Engineer: The target is a SiaC family regulatory phosphoprotein domain-containing protein from Verrucomicrobiota: MSPLEIPATDYTPHVFEDSKTGVIWFKGEAYPENASAYFQPIMEWMRSRIGEKQPLKLAFSLDYLNTSSTKALLDLLALLEAYHQQGGKVSVIWYYQSDLEVMKETGEELLHDFSLPRLLEPLGRLT

The starting binder is this nanobody: QVQLQESGGGLVQPGGSLRLSCAASGTDGGIFNMGWYRQAPGKERELVASISFLGSLKYAESVEGRFTISRDNVKNTLYLQMNSLKPEDTAMYYCRDRIFKSWGQGTQVTVSS

Co-folded model of the target and the binder:
């Protein structure tokens, strides 16, 4: 399976697998013009890993999501939830800037319906 | 970005029915985690009903069995069907997008004989 590597653009996050940890990162902002098309290869990559029964560890460090990217992210989380329900090893870490409570609340709300293991983690502290 | 507009409130007798609507705009992905809240004079705003992305429903105990939340993603509209209305249901009713934290301006429901 080829490692996942999608460079950031002005409108889309850097999505990549960290070769040392196996963590799949989503870093930046997500407001592509066509979110369905942008996320489709990511979804296909995830389904292939699920078919191989591989563990999936995801980390999100997102500063913004538009409505269509939010839909795509919820679809991704539903895919991961289904894998978890079948006994698949899944975990999600939602990072948020500690001085931006909105992003913590967004993560809580996005994950609210899902039972997969998760952690919400502040990125840093500002004094 | 998501903007919400409630309608369908009004004056109704006890035992009557109303259907509230909440039209969403500024969304190209649809509506997902949505809720109806209400605020009576001198009280805090409280959750009445919610619907999640996966379709999970939650109701306040005081309205369960009488109110029904639903969502139409073709029209990007959230609904609240309110049956068997009681004077205690009198409040300003607000629609909320729980992901983007947007509120509508509210629609008044008054249950009085």
């Amino acid at each position: 399976m080829s490692p996942l590597e999608i460079p950031a653009t002005d409108y889309t996050p850097h999505v990549f697998e960290d070769s040392k940890t196996g963590v799949i990162w989503f870093k930046g902002e997500a407001y592509p013009e066509n979110a369905s098309a942008y996320f489709q290869p990511i979804m296909e990559w995830m389904r292939s890993r699920i078919g191989e029964k591989q563990p999936l560890k995801l980390a999100f460090s997102l500063d913004y999501l538009n409505t269509s990217s939010t839909k795509a992210l919820l679809d991704l989380l539903a895919l991961l939830e289904a894998y978890h329900q079948q006994g698949g090893k899944v975990s999600v870490i939602w990072y948020y800037q500690s001085d931006l409570e909105v992003m913590k609340e967004t993560g809580e709300e996005l994950l609210h319906d899902f039972s997969l293991p998760r952690l919400l983690e502040p990125l840093g502290r500002l004094t | 970005q998501v903007q919400l507009q409630e309608s369908g409130g009004g004056l109704v007798q006890p035992g009557g029915s109303l259907r509230l609507s909440c039209a969403a705009s500024g969304t190209d992905g649809g509506i997902f985690n949505m809720g109806w809240y209400r605020q009576a004079p001198g009280k805090e705003r409280e959750l009445v009903a919610s619907i999640s992305f996966l379709g999970s429903l939650k109701y306040a105990e005081s309205v369960e069995g009488r109110f029904t939340i639903s969502r139409d993603n073709v029209k990007n509209t959230l609904y609240l069907q309110m049956n068997s209305l009681k004077p205690e249901d009198t409040a300003m009713y607000y629609c909320r997008d729980r992901i983007f934290k947007s509120w509508g301006q509210g629609t008044q429901v008054t249950v009085s004989s």

How does it sit?

Analyst: All structures and binding outcomes here are computed, not measured. Numbering each chain sequentially, binder T27, D28 and G29 in CDR1 meet target T67, while binder F32 rests on helical T70, K71 and L74. Binder N33 and R98 engage target E109. In CDR2, S52 hydrogen-bonds to target D113, and F53 lies against target K71, L74 and D75. CDR3's I99 and F100 flank target T70. This is our baseline.

Engineer: Categorise G29Y+R98H: affinity-enhancing, affinity-reducing or affinity-neutral?

Analyst: Strongly affinity-reducing, by prediction, with no reliable pose. Tyrosine may crowd the turn where binder G29's backbone bonds to target T67, and mostly uncharged histidine is a poor replacement in R98's salt bridge to target E109.

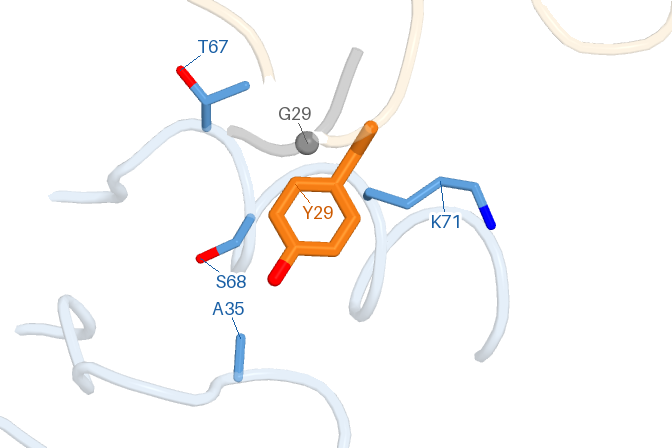
G29Y near target T67, S68 and K71, with the old side chain gray, the new one orange and target residues blue. Here and below, any dashes link polar atoms that lie close in one sampled model; some don't hold up in repeat predictions, and the text doesn't count them.

Engineer: Might T27D+N33D+F53I+S56K be expected to bind more poorly?

Analyst: Yes, much poorer binding is expected, and its placement is uncertain. N33D puts an acid where the binder hydrogen-bonded to acidic target E109, and F53I removes the ring against target L74. Both are suspects, but neither is isolated.

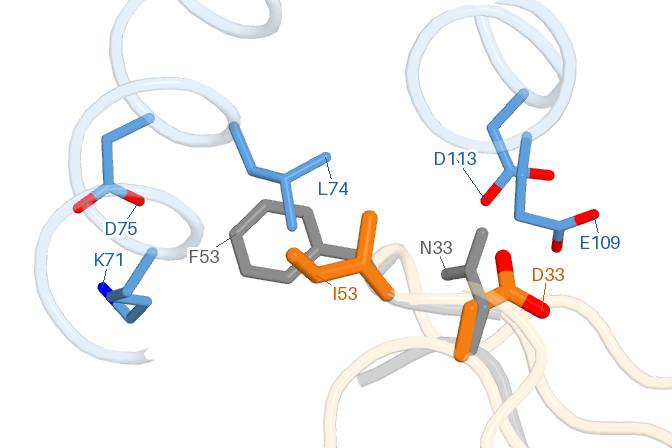
F53I and N33D laid onto the baseline pose, near target K71, L74, D75, E109 and D113.

Engineer: Would T27Y+S52R hurt the binder's grip?

Analyst: No, it is predicted to improve it, and becomes the baseline. Where serine reached only target D113, arginine forms salt bridges with E109 and D113 and leans on H112, a plausible gain on this acidic patch. Binder Y27 touches target T67 as threonine did. Binder S56 gains a hydrogen bond to target D113, though D28 loses some of its bonding.

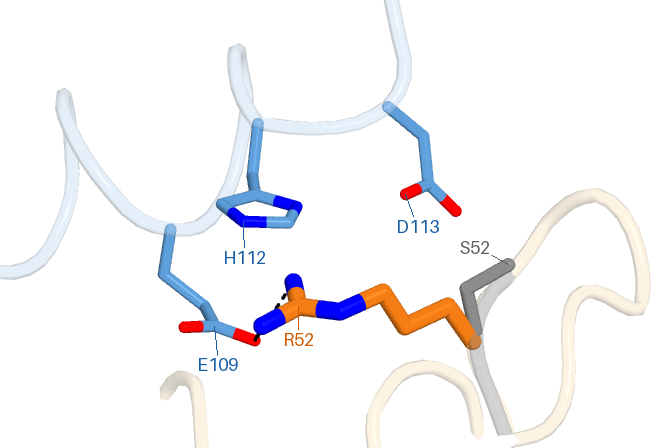
S52R with target E109, H112 and D113.

Engineer: Judge F32Q+R52S+S56R+R98L: does binding drop?

Analyst: Yes, modelled binding drops. Binder Q32 loses target T70, and the salt bridges from positions 52 and 98 disappear. Binder R56 pairs with target D113, but apparently cannot compensate.

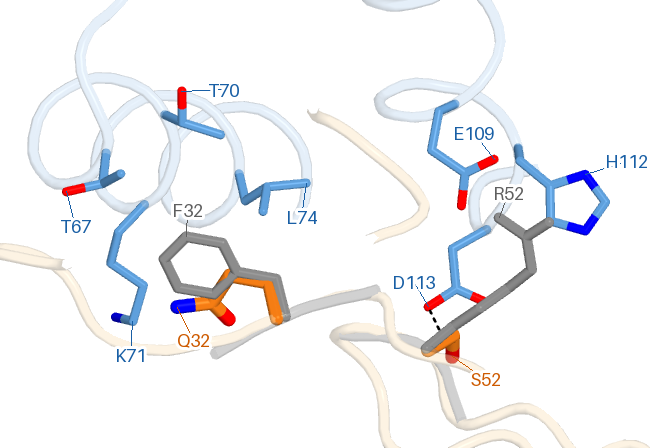
F32Q and R52S with target T70, K71, L74, E109, H112 and D113.

Engineer: Is binding impaired by R52S+R98E?

Analyst: Yes, it is predicted to be impaired. Serine keeps a hydrogen bond to target D113, but both arginines that paired with target E109 are gone. Binder E98 now lies against that glutamate, probably with some repulsion.

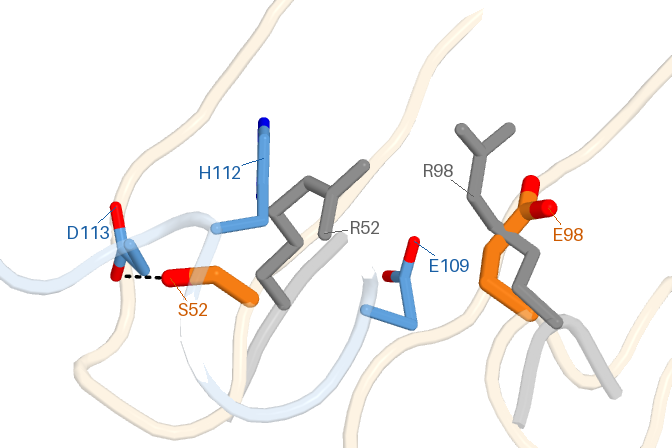
R52S and R98E with target E109, H112 and D113.

Engineer: How would you categorise R52T+F53R?

Analyst: As sharply affinity-reducing in the prediction, with no dependable binding mode. Threonine is too short to span target E109 and D113, while the new arginine replaces a ring that lay against target L74 and positively charged K71.

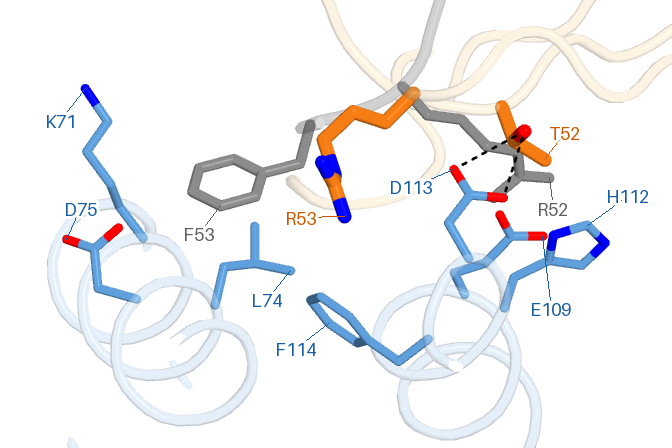
R52T and F53R with target K71, L74, D75, E109 and D113.

Engineer: Might D28Y+R52V bind more poorly?

Analyst: Yes, far poorer binding is expected; the complex never settles convincingly. Valine offers the target's acids neither charge nor side-chain hydrogen bonds, and tyrosine may be too bulky where binder D28 met target T67 and S68.

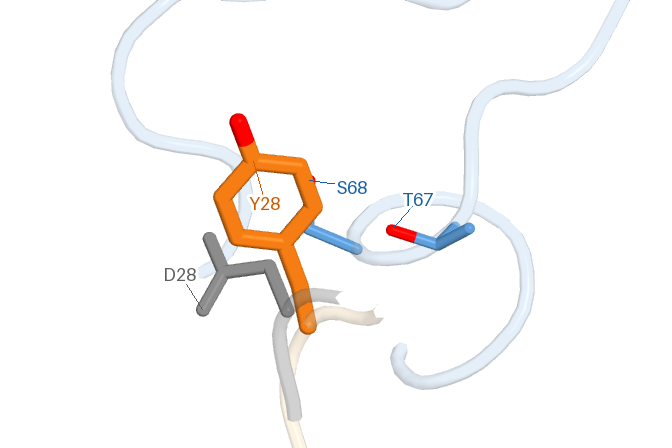
D28Y laid onto the baseline pose, beside target T67 and S68.

Engineer: Would R52S+F53L hurt the grip?

Analyst: Yes, it is predicted to weaken it greatly, leaving no trustworthy pose. Other candidates with binder S52 still dock, so suspicion falls on F53L. Leucine may not cover target K71 and L74 as a ring does.

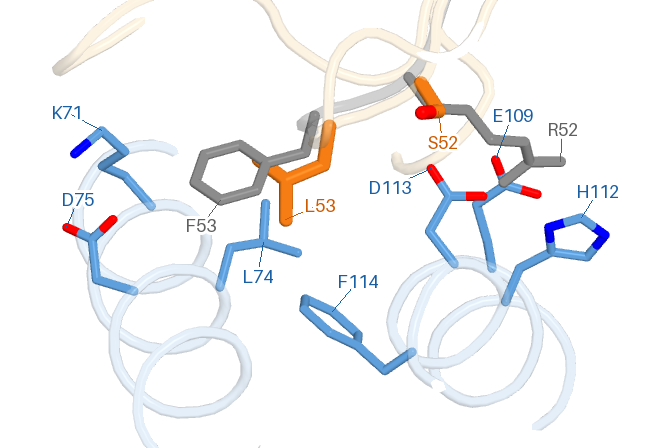
F53L and R52S laid onto the baseline pose, near target K71, L74, E109 and D113.

Engineer: Judge F53Y+R98L+F100N+K101G: does binding drop?

Analyst: No, predicted binding climbs, making this the baseline. Binder Y53 keeps a ring on target L74, leaves K71, reaches F114 and adds a hydrogen bond to D75. Binder L98 rests on target E109 without a salt bridge, and I99's backbone gains a bond to target T106.

Meanwhile, binder N100 gives up phenylalanine's contacts with target N66, T67 and T70, only grazing V102. Binder G101 loses target E105, and R52 loses its salt bridge to target D113. The new hydrogen bonds may outweigh those losses, but no single substitution can take the credit.

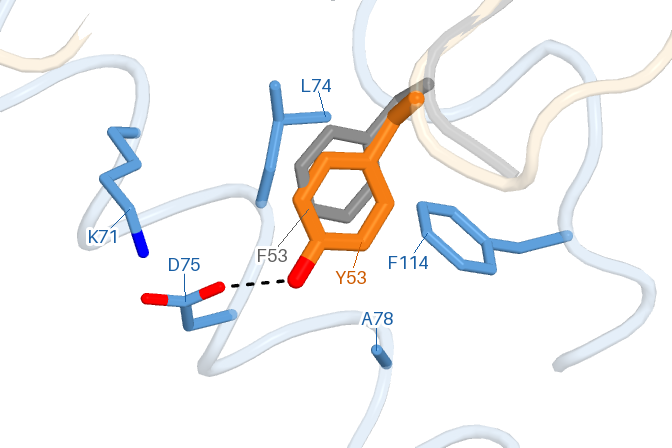
F53Y with target K71, L74, D75, A78 and F114.

Engineer: Is binding impaired by Y27D+F32W?

Analyst: Yes, severely in the prediction, with no clear docking position. Tryptophan may overfill the space beside target K71 and L74, and aspartate replaces the ring on target T67 with a charge next to binder D28.

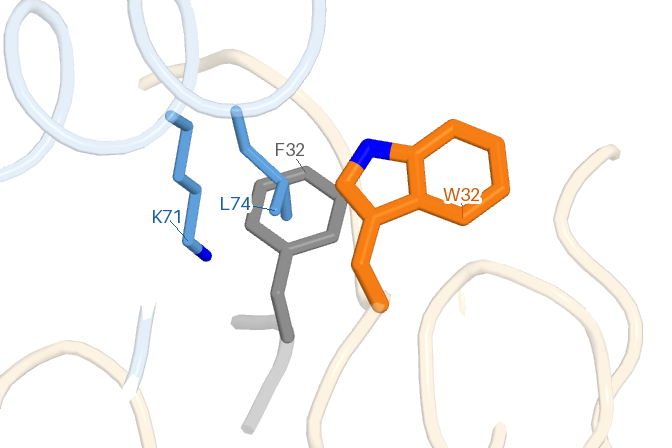
F32W with target K71 and L74.

Engineer: Categorise Y53F+L98G.

Analyst: Predicted to be strongly affinity-reducing, without a credible pose. Phenylalanine lacks the hydroxyl for target D75, and glycine removes the side chain against target E109. Earlier baselines dock with F53, so the glycine, perhaps by loosening CDR3, may contribute.

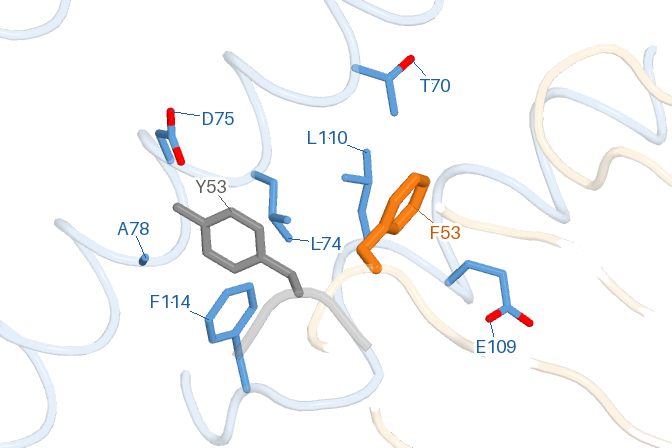
Y53F with target L74, D75, A78 and F114.

Engineer: Might F32R+Y53R be expected to bind more poorly?

Analyst: Yes, much more poorly, and the model cannot place it reliably. Both binder rings on target L74 become charged chains near target K71, probably trading hydrophobic contact for repulsion.

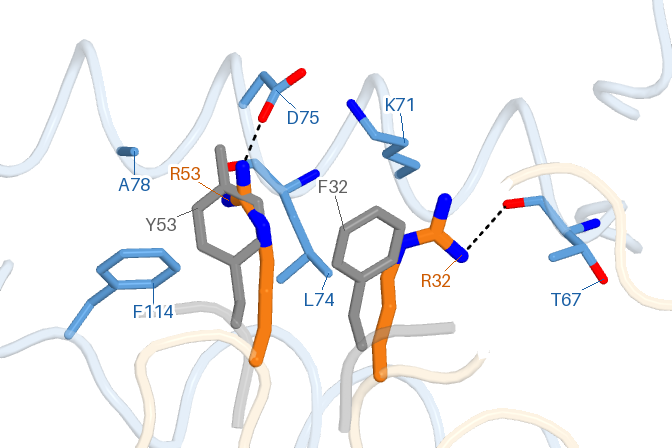
Y53R and F32R with target K71, L74, D75 and F114.

Engineer: Would R52T+Y53F hurt the grip?

Analyst: Yes, a large weakening is predicted, although it still docks. Binder T52 bonds to target D113 but loses E109 and H112, while F53 stays on target L74 without bonding to D75. New binder backbone bonds to target D113 apparently do not make up the difference.

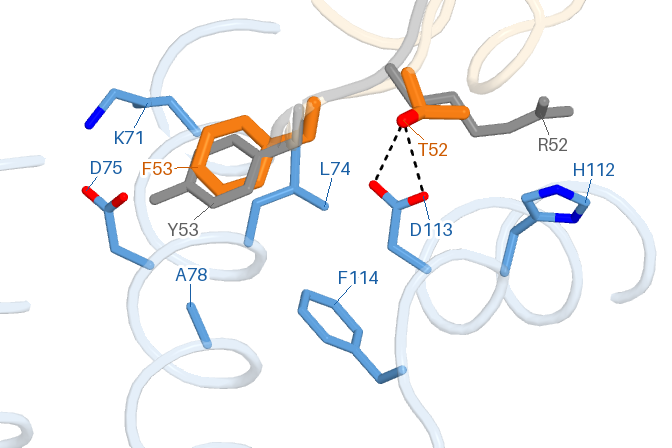
Y53F and R52T with target L74, D75, H112 and D113.

Engineer: Judge F32N+Y53K+L98Y+I99A: does binding drop?

Analyst: Yes, it drops steeply in the model, and the pose is unresolved. Both rings on target L74 go, a larger side chain faces target E109, and alanine cannot match binder I99's reach across target T70, E109 and L110. Lost hydrophobic contact is a likely cause.

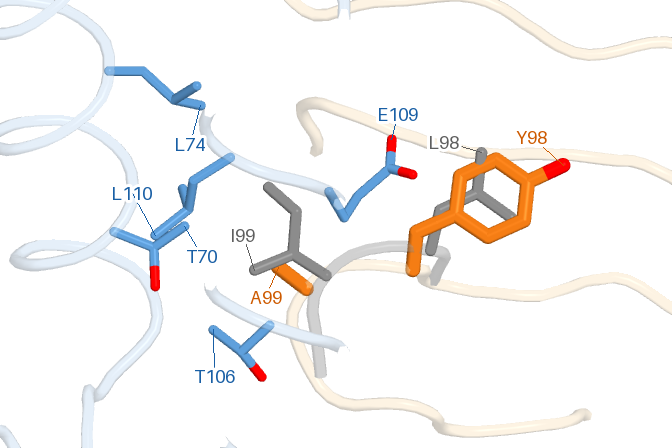
I99A and L98Y laid onto the baseline pose, near target T70, T106, E109 and L110.

Engineer: Is binding impaired by D28E+L54I+S56N+L98I?

Analyst: Yes, heavily, by prediction. Binder E28 only brushes target T67 and S68, where D28 made backbone hydrogen bonds. Binder N56 leaves target D113, and unchanged binder N33 loses target E109. Both isoleucines keep their predecessors' contacts, so these conservative substitutions seem to cost mainly hydrogen bonds.

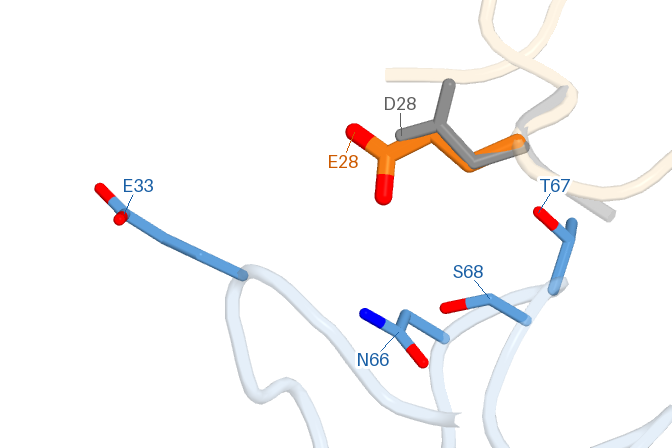
D28E with target E33, N66, T67 and S68.

Engineer: Categorise F32L+L54G.

Analyst: Affinity-enhancing, by prediction, so it becomes the baseline. Binder L32 keeps target K71 and L74 and adds T70. Binder G54 gives up target F114, and N33 loses its bond to target E109's backbone. However, binder G29 bonds to target T67 and Y53 meets target K71. The smaller side chains may let the loops seat more closely, though their effects cannot be separated.

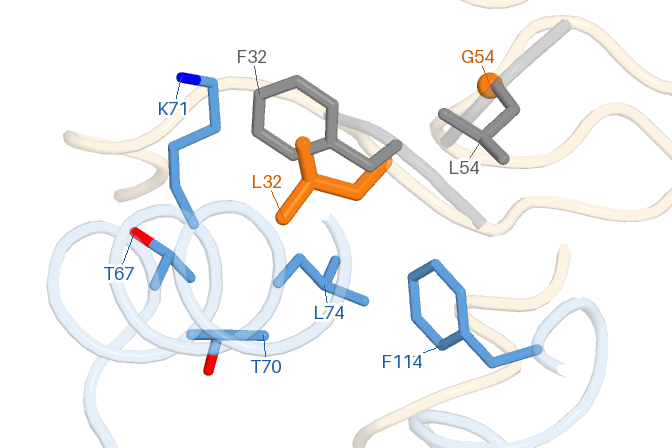
F32L and L54G with target T67, T70, K71, L74 and F114.

Engineer: Which design is best overall?

Analyst: That one, carrying T27Y+F32L+S52R+F53Y+L54G+R98L+F100N+K101G. It has a confidently modelled interface and is predicted to bind far better than the start: QVQLQESGGGLVQPGGSLRLSCAASGYDGGILNMGWYRQAPGKERELVASIRYGGSLKYAESVEGRFTISRDNVKNTLYLQMNSLKPEDTAMYYCRDLINGSWGQGTQVTVSS

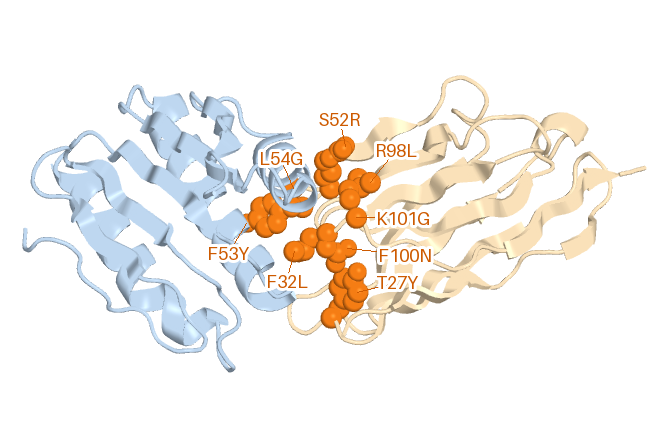
The final complex, with the target pale blue, the binder pale orange and side chains that differ from the start as orange spheres.

Engineer: What does this target want from a binder?

Analyst: The predictions favor hydrophobic cover for the helix bearing target T70, K71 and L74: leucine or phenylalanine at binder 32, isoleucine at 99, and a ring at 53, preferably tyrosine to bond with target D75. Around target E109, H112 and D113, they favor arginine at binder 52, supported by hydrogen bonds from N33 and S56, with leucine sufficient at 98. Binder D28 and G29 hold target T67 and S68, with Y27 alongside, while 54, 100 and 101 need no large side chain.

They disfavor acids facing target E109, positive charges at binder 32 or 53, shortening R52, and extra bulk at 28, 29 or 32. Every candidate combines substitutions, so these preferences remain inferences.